Designing a minibinder against a Burkholderia PepSY domain protein

A tryptophan on one of the target's helices is the most distinctive residue of this site, with both helices of the starting binder gathered around it. The target is a PepSY domain-containing protein from the Burkholderia cepacia complex, possibly just one domain of it, and the binder is a 92-residue minibinder. All structures and changes in binding described here are predictions, not measurements.

Target sequence: MQRMSVVRLVILCLACSSTHAVSKELLYSDSQKDKVVHNSGLKSEWSISRKALARHGDVYGTIDRVVLVKDKGRLFYRVYVRDGAAAPETFWIMLFDARTGKVTRNARVAEDEYWQRRDRDSRRATDRRPN

Starting binder: MIKKILDKIQKNALKLIKIDRQLSDIDHEIKKLAKSSKSKKKAERLLRILKILRVIIKILLIAYAYLEDFLNGGGGSPSSFFFSDDDDDFYQ

That tryptophan is the target's Trp46. The binder's first helix runs past it toward the target's Asp64, Arg65, Trp115 and Asp119, while the second reaches Arg50 and the backbone around Gly61. The binder's C-terminal loop lies near the target's Asp58. Every mutation is in the binder, and each mutant is compared with the working design, the best one up to that point.

A mutation is made in the C-terminal loop: F90Y. The predicted outcome for binding is no change. Phe90 has no lasting contact with the target, and tyrosine only grazes the target's Arg55, so the added hydroxyl seems to have little to work with. The starting binder remains the working design.

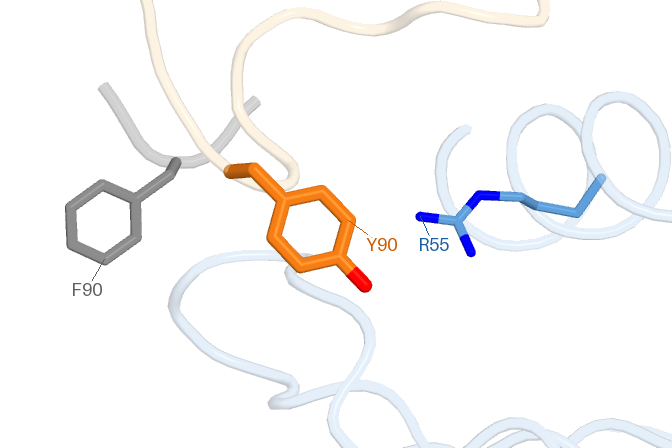
F90Y beside the target's Arg55, with the old binder overlaid on the new pose, the old side chain gray, the new one orange and target residues blue. In every panel, a dashed line is a polar contact in that particular model; the text goes by what most predictions agree on, which may be fewer bonds.

Predicted binding, given R21I in the first helix, rises. Arg21 forms a salt bridge with the target's Asp30 but also sits close to the positive Lys33 and Arg65. Isoleucine gives up the bridge and settles against the target's Ile63, Asp64 and Arg65, while the binder's Leu14 loses touch with Trp46. Relief from charge repulsion and a nonpolar fit against the strand probably outweigh these losses. R21I is carried forward.

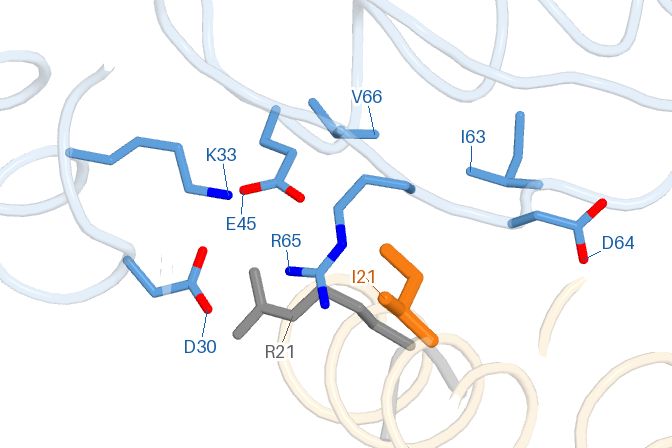
R21I among the target's Asp30, Lys33, Ile63, Asp64 and Arg65.

The E68V mutant shows reduced binding in the prediction. Glu68, in the second helix, hydrogen-bonds to the target's Trp46 and forms a salt bridge with Arg50. Valine is short and uncharged and only brushes them, so losing those polar links is the likely cost. Glu68 stays.

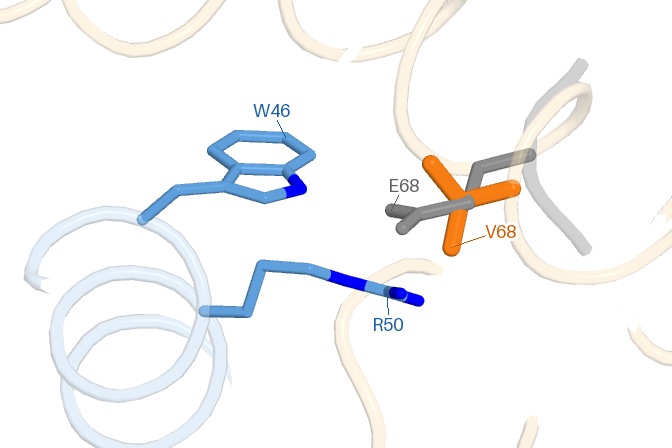
E68V next to the target's Trp46 and Arg50.

The loop receives D89N, and the computed outcome is no change in binding. Neither aspartate nor asparagine holds a contact with the target, which suggests the charge matters little here. Elsewhere the binder's Lys58 gains a hydrogen bond to the backbone of the target's Val59, without evident benefit. The mutation is not kept.

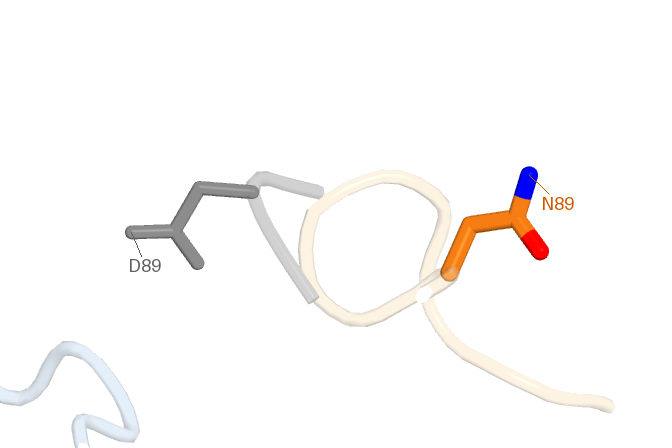
D89N, with the old binder overlaid on the new pose and no target residue near enough to draw.

With I17V in the first helix, modelled binding rises. Ile17 rests against the target's Trp46. Valine, one carbon smaller, keeps that contact and also meets Ser49, perhaps because it lets the helix seat more snugly. The bond from Lys58 to the target's Val59 backbone appears again, though it brought no gain with D89N. The working design now carries R21I+I17V.

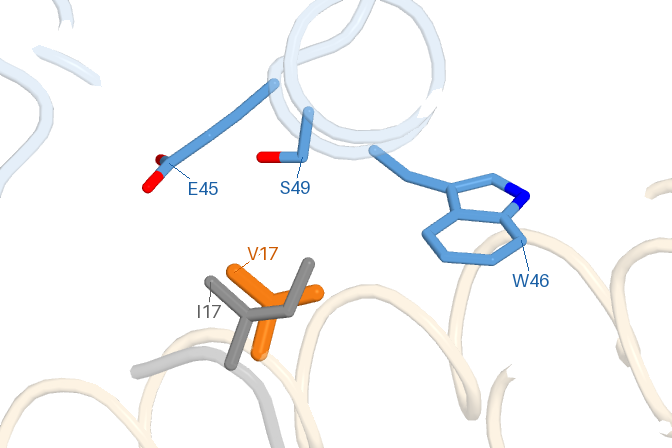
I17V against the target's Glu45, Trp46 and Ser49.

The D20Q mutant is predicted to bind less well. Asp20, in the first helix, only skims the target's Ile63, whereas glutamine lies against Thr62 and Ile63 and hydrogen-bonds to the Ile63 backbone. The pose shifts, however. The binder's Ser24 presses against Asp64, but its Lys58 loses the bonds to the Val59 and Gly61 backbone, and its Ser80 lets go of the target's Asp58. The local gain seems to cost more elsewhere, and Asp20 stays.

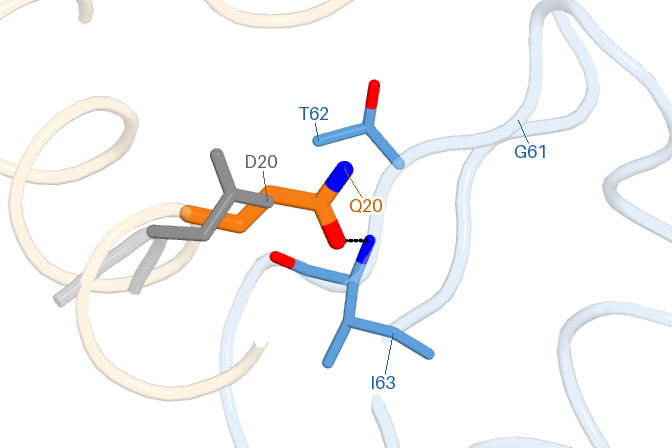
D20Q beside the target's Gly61, Thr62 and Ile63.

Another mutation is made in the loop: D86A. The expected outcome for binding is no change. Asp86 forms a salt bridge with the target's Lys51, and alanine makes no contact in its place. A bridge from a flexible loop, competing with water, may be worth little. The working design is unchanged.

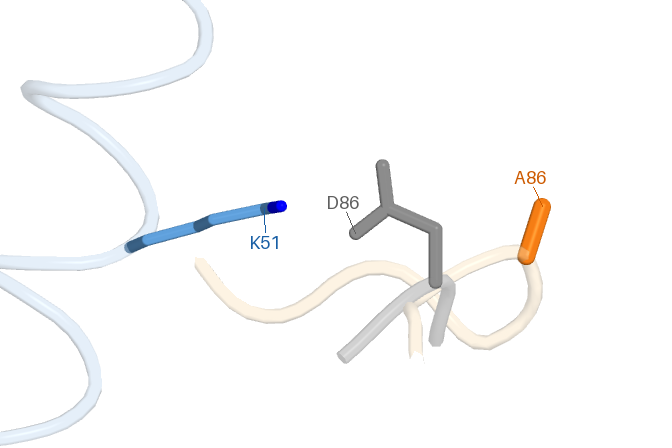
D86A near the target's Lys51.

Computed binding, given R45K in the second helix, stays level. Neither side chain engages the target and the positive charge is conserved, so the interface presumably feels no difference. Arg45 is retained.

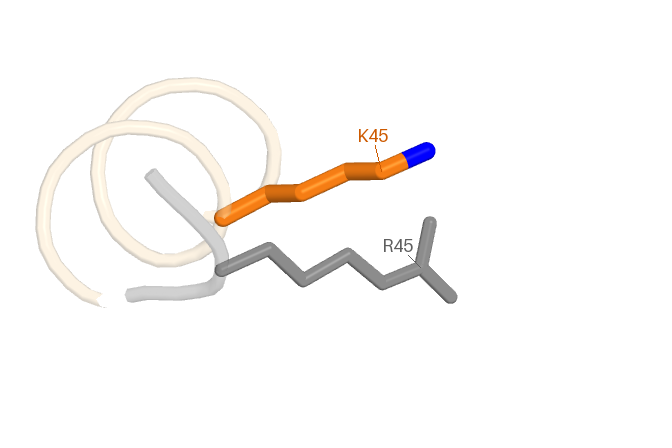
R45K, with no target residue near enough to draw.

The F90Y mutant, made this time on R21I+I17V, shows unchanged predicted binding. In this background Phe90 lies against the target's Arg55, Met94 and Val103, and tyrosine loses those contacts. Since nothing measurable in the model's outcome follows, the loop's hold on this patch is probably loose. Phe90 stays.

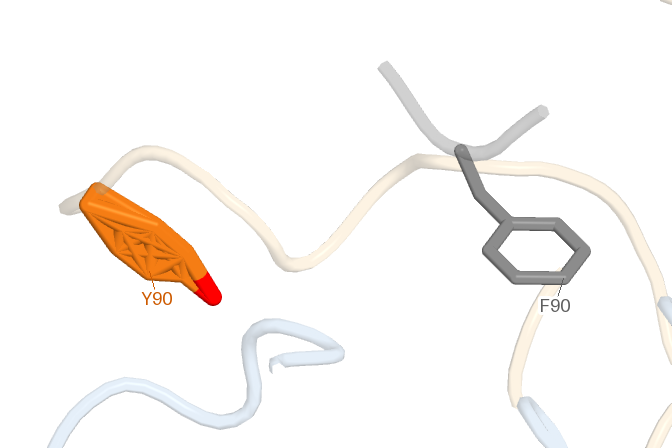
F90Y in the later background, with the old binder overlaid on the new pose and no target residue near enough to draw.

The second helix receives L61V, and the modelled outcome is no change in binding. Valine touches the target's Trp46 just as leucine does. Around it, the binder's Leu14 regains Trp46 and Phe81 makes a backbone hydrogen bond to Arg50, while Val17 parts from Ser49 and Ala65 from Arg50. Either aliphatic side chain appears to serve, and Leu61 is retained.

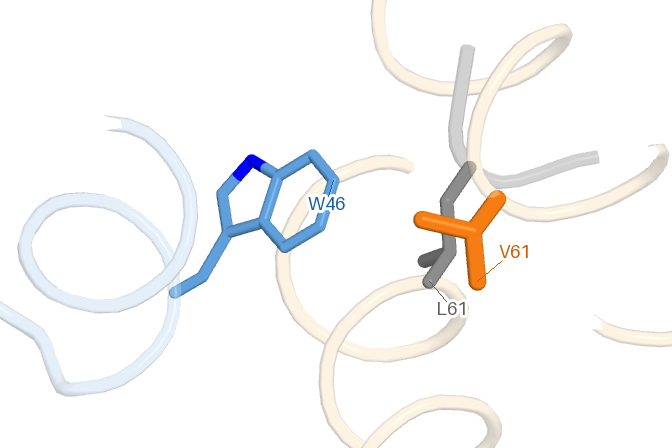
L61V against the target's Trp46.

With H28K in the first helix, predicted binding drops. His28 leans on the target's Trp115 and hydrogen-bonds to Asp119. Lysine still touches Trp115 and forms a salt bridge with Asp119, while the binder's Phe90 slips off Val103. These contacts do not clearly explain the decline. A flat ring may suit the tryptophan better, or a full positive charge may be unwelcome near the target's Arg118. His28 stays.

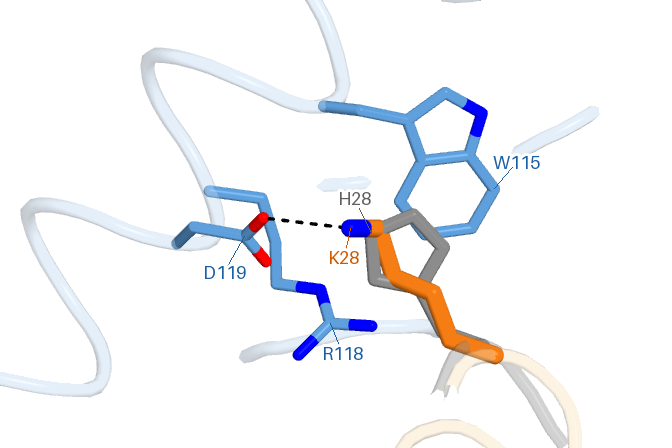
H28K with the target's Trp115, Arg118 and Asp119.

The Y64K mutant shows reduced binding in the model. Tyr64, in the second helix, only grazes the target's Trp46, and lysine holds no contact at all. The binder's Phe82 picks up Trp46 and its Val17 loses Ser49. So light a contact hardly accounts for the result, though the ring may help shelter the nonpolar surface around the tryptophan. Tyr64 stays.

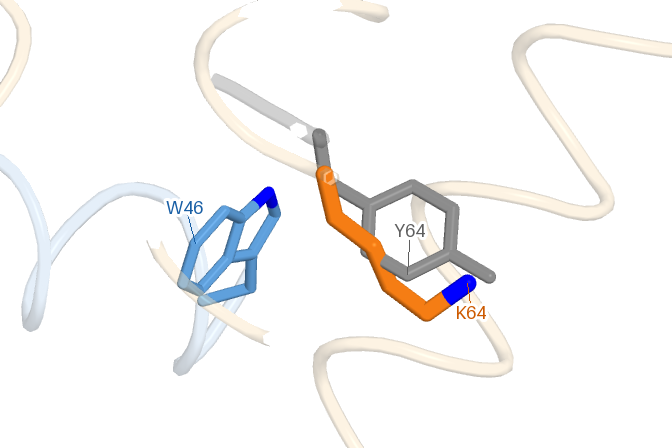
Y64K near the target's Trp46.

A further mutation is made in the second helix: R54Y. The predicted outcome for binding is a large decline. The mutant cannot be placed reliably on the target, so its contacts are unknown. In the working design Arg54 is notable only for lying near the target's like-charged Arg82, which does not explain the loss. In the starting binder, though, it bonds to Asp64 and the Ile63 backbone, so this spot may need a long, flexible, positive side chain. Arg54 stays.

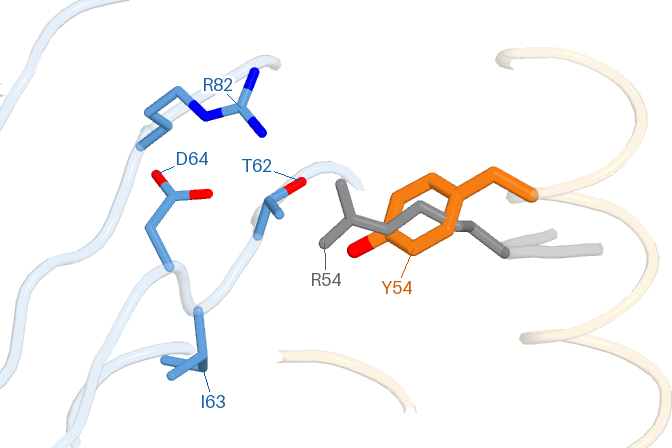
R54Y with the target's Thr62, Ile63, Asp64 and Arg82.

Expected binding, given D20S in the first helix, drops sharply. Where Asp20 only skims the target's Ile63, serine hydrogen-bonds to its backbone. As with glutamine, Ser24 presses against Asp64, and the binder's Lys58 and Ser80 lose their hydrogen bonds to the target. A longer and a shorter neutral residue both do harm, so charge is a likelier cause than size. Asp20 may help position the binder's own Lys58, and it is retained.

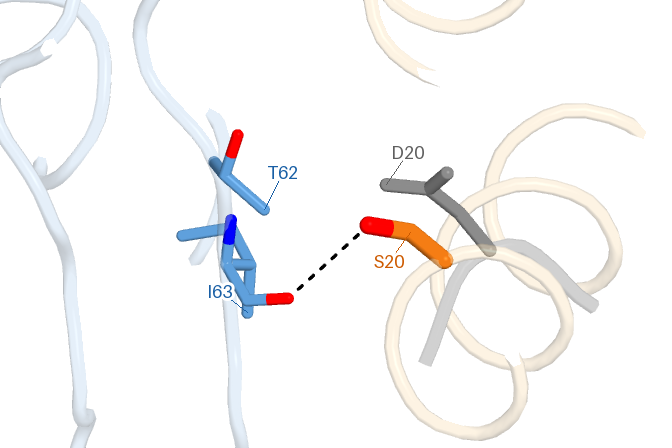
D20S beside the target's Thr62 and Ile63.

The D87W mutant shows unchanged computed binding. Asp87, in the loop, just reaches the target's Lys51, and tryptophan finds no stable partner. The binder's Phe81 and Phe82 lose their backbone hydrogen bonds to Asp58, and Phe81 leaves Val59, suggesting that the loop can rearrange at little cost. The mutation is not kept.

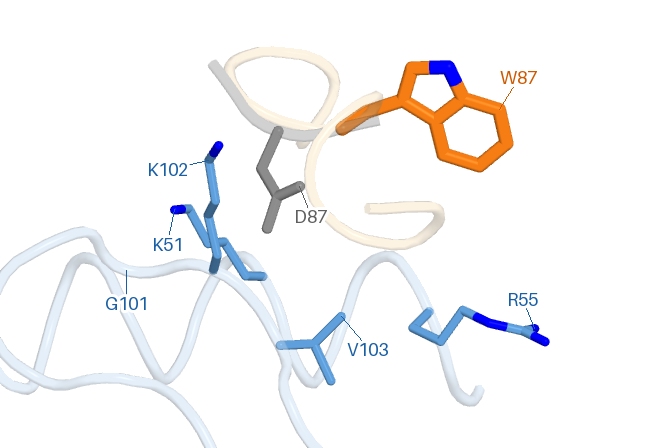
D87W with the target's Lys51, Arg55, Gly101, Lys102 and Val103.

The first helix receives A13L, and the predicted outcome is a decline in binding. Both side chains touch the target's Trp46, but with leucine the binder's Gln10 loses that residue, Ala65 loses Arg50 and Ser80 loses Asp58. Lys18 gains a salt bridge with the target's Glu45 while nearing the like-charged Lys33, and Phe82 reaches Trp46. The extra bulk probably crowds a spot that a methyl group already fills. Ala13 stays.

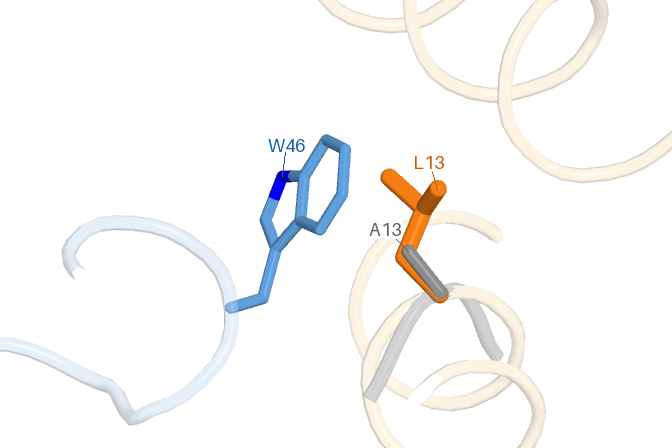
A13L against the target's Trp46.

With D87L in the loop, modelled binding stays level. Leucine gives up the faint contact with the target's Lys51 and makes no other. The contacts of Val17 with Ser49, Ala65 with Arg50 and Ser80 with the target's Asp58 also lapse, so those losses alone probably do not explain the earlier declines. Asp87 is retained.

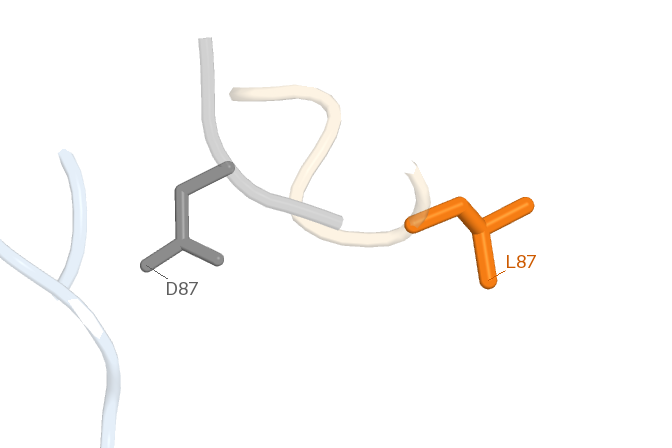
D87L, with the old binder overlaid on the new pose and no target residue near enough to draw.

The Y64W mutant is predicted to bind about as well as the working design. Tryptophan brushes the target's Trp46 as lightly as tyrosine does. Set beside Y64K, this suggests that the position prefers an aromatic ring to a positive charge but gains nothing from a larger ring. Tyr64 stays.

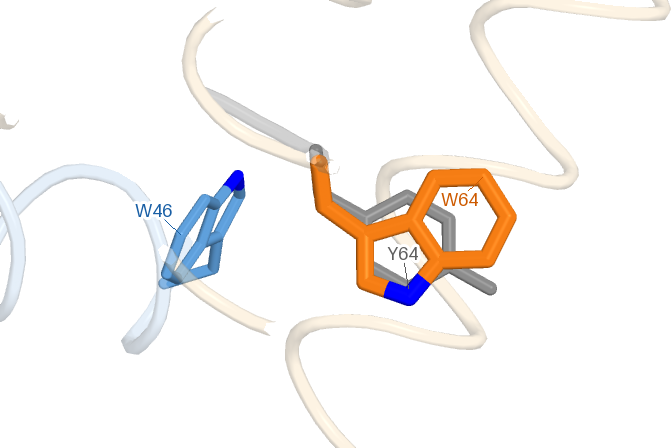
Y64W near the target's Trp46.

A mutation is made in the loop: F82Q. The computed outcome for binding is no change. Phe82 nestles among the target's Arg50, Leu53, Ala54 and Asp58, with a backbone hydrogen bond to Asp58. Glutamine keeps none of this, and the binder's Ser80, Phe81 and Phe83 each lose a contact too. The contacts would suggest a decline, so the loop probably contributes less than its appearance implies. The mutation is not kept.

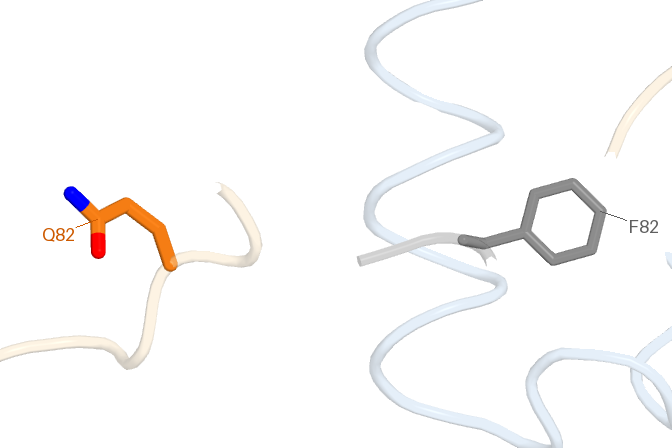
F82Q, with the old binder overlaid on the new pose and no target residue near enough to draw.

The best design overall is R21I+I17V. It is predicted to bind far better than the starting binder, and its interface is modelled with confidence.

Final binder: MIKKILDKIQKNALKLVKIDIQLSDIDHEIKKLAKSSKSKKKAERLLRILKILRVIIKILLIAYAYLEDFLNGGGGSPSSFFFSDDDDDFYQ

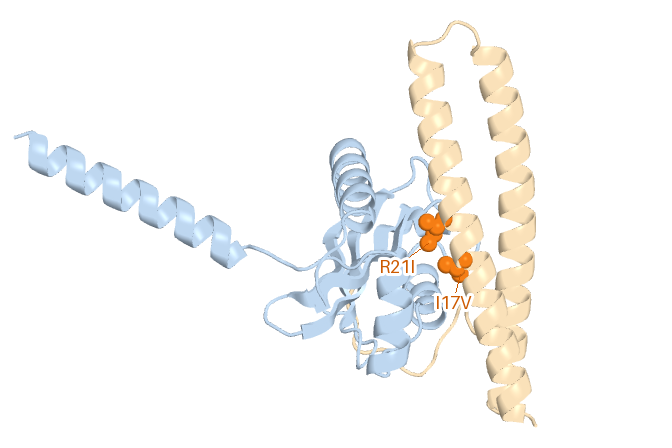
The final complex, with the target pale blue, the binder pale orange and the side chains changed from the start as orange spheres.

The predictions favor a binder whose helices carry the interface. Around the target's Trp46 they favor compact nonpolar side chains: alanine at binder position 13, valine at 17, and leucine or valine at 61. Position 64 does better with an aromatic ring than with lysine, and position 68 with a glutamate that reaches both Trp46 and Arg50. Along the target's Ile63 to Arg65 strand, they favor isoleucine at binder position 21, with Asp20 and Arg54 left in place. Histidine at 28 suits the target's Trp115 and Asp119.

They disfavor extra bulk at 13, arginine at 21 beside the target's Lys33 and Arg65, lysine at 28 and valine at 68. The largest predicted losses come from tyrosine at 54 and serine at 20, and glutamine at 20 also costs binding despite its new hydrogen bond. The C-terminal loop tolerates every mutation tried, even those that remove contacts, but none of them improves predicted binding.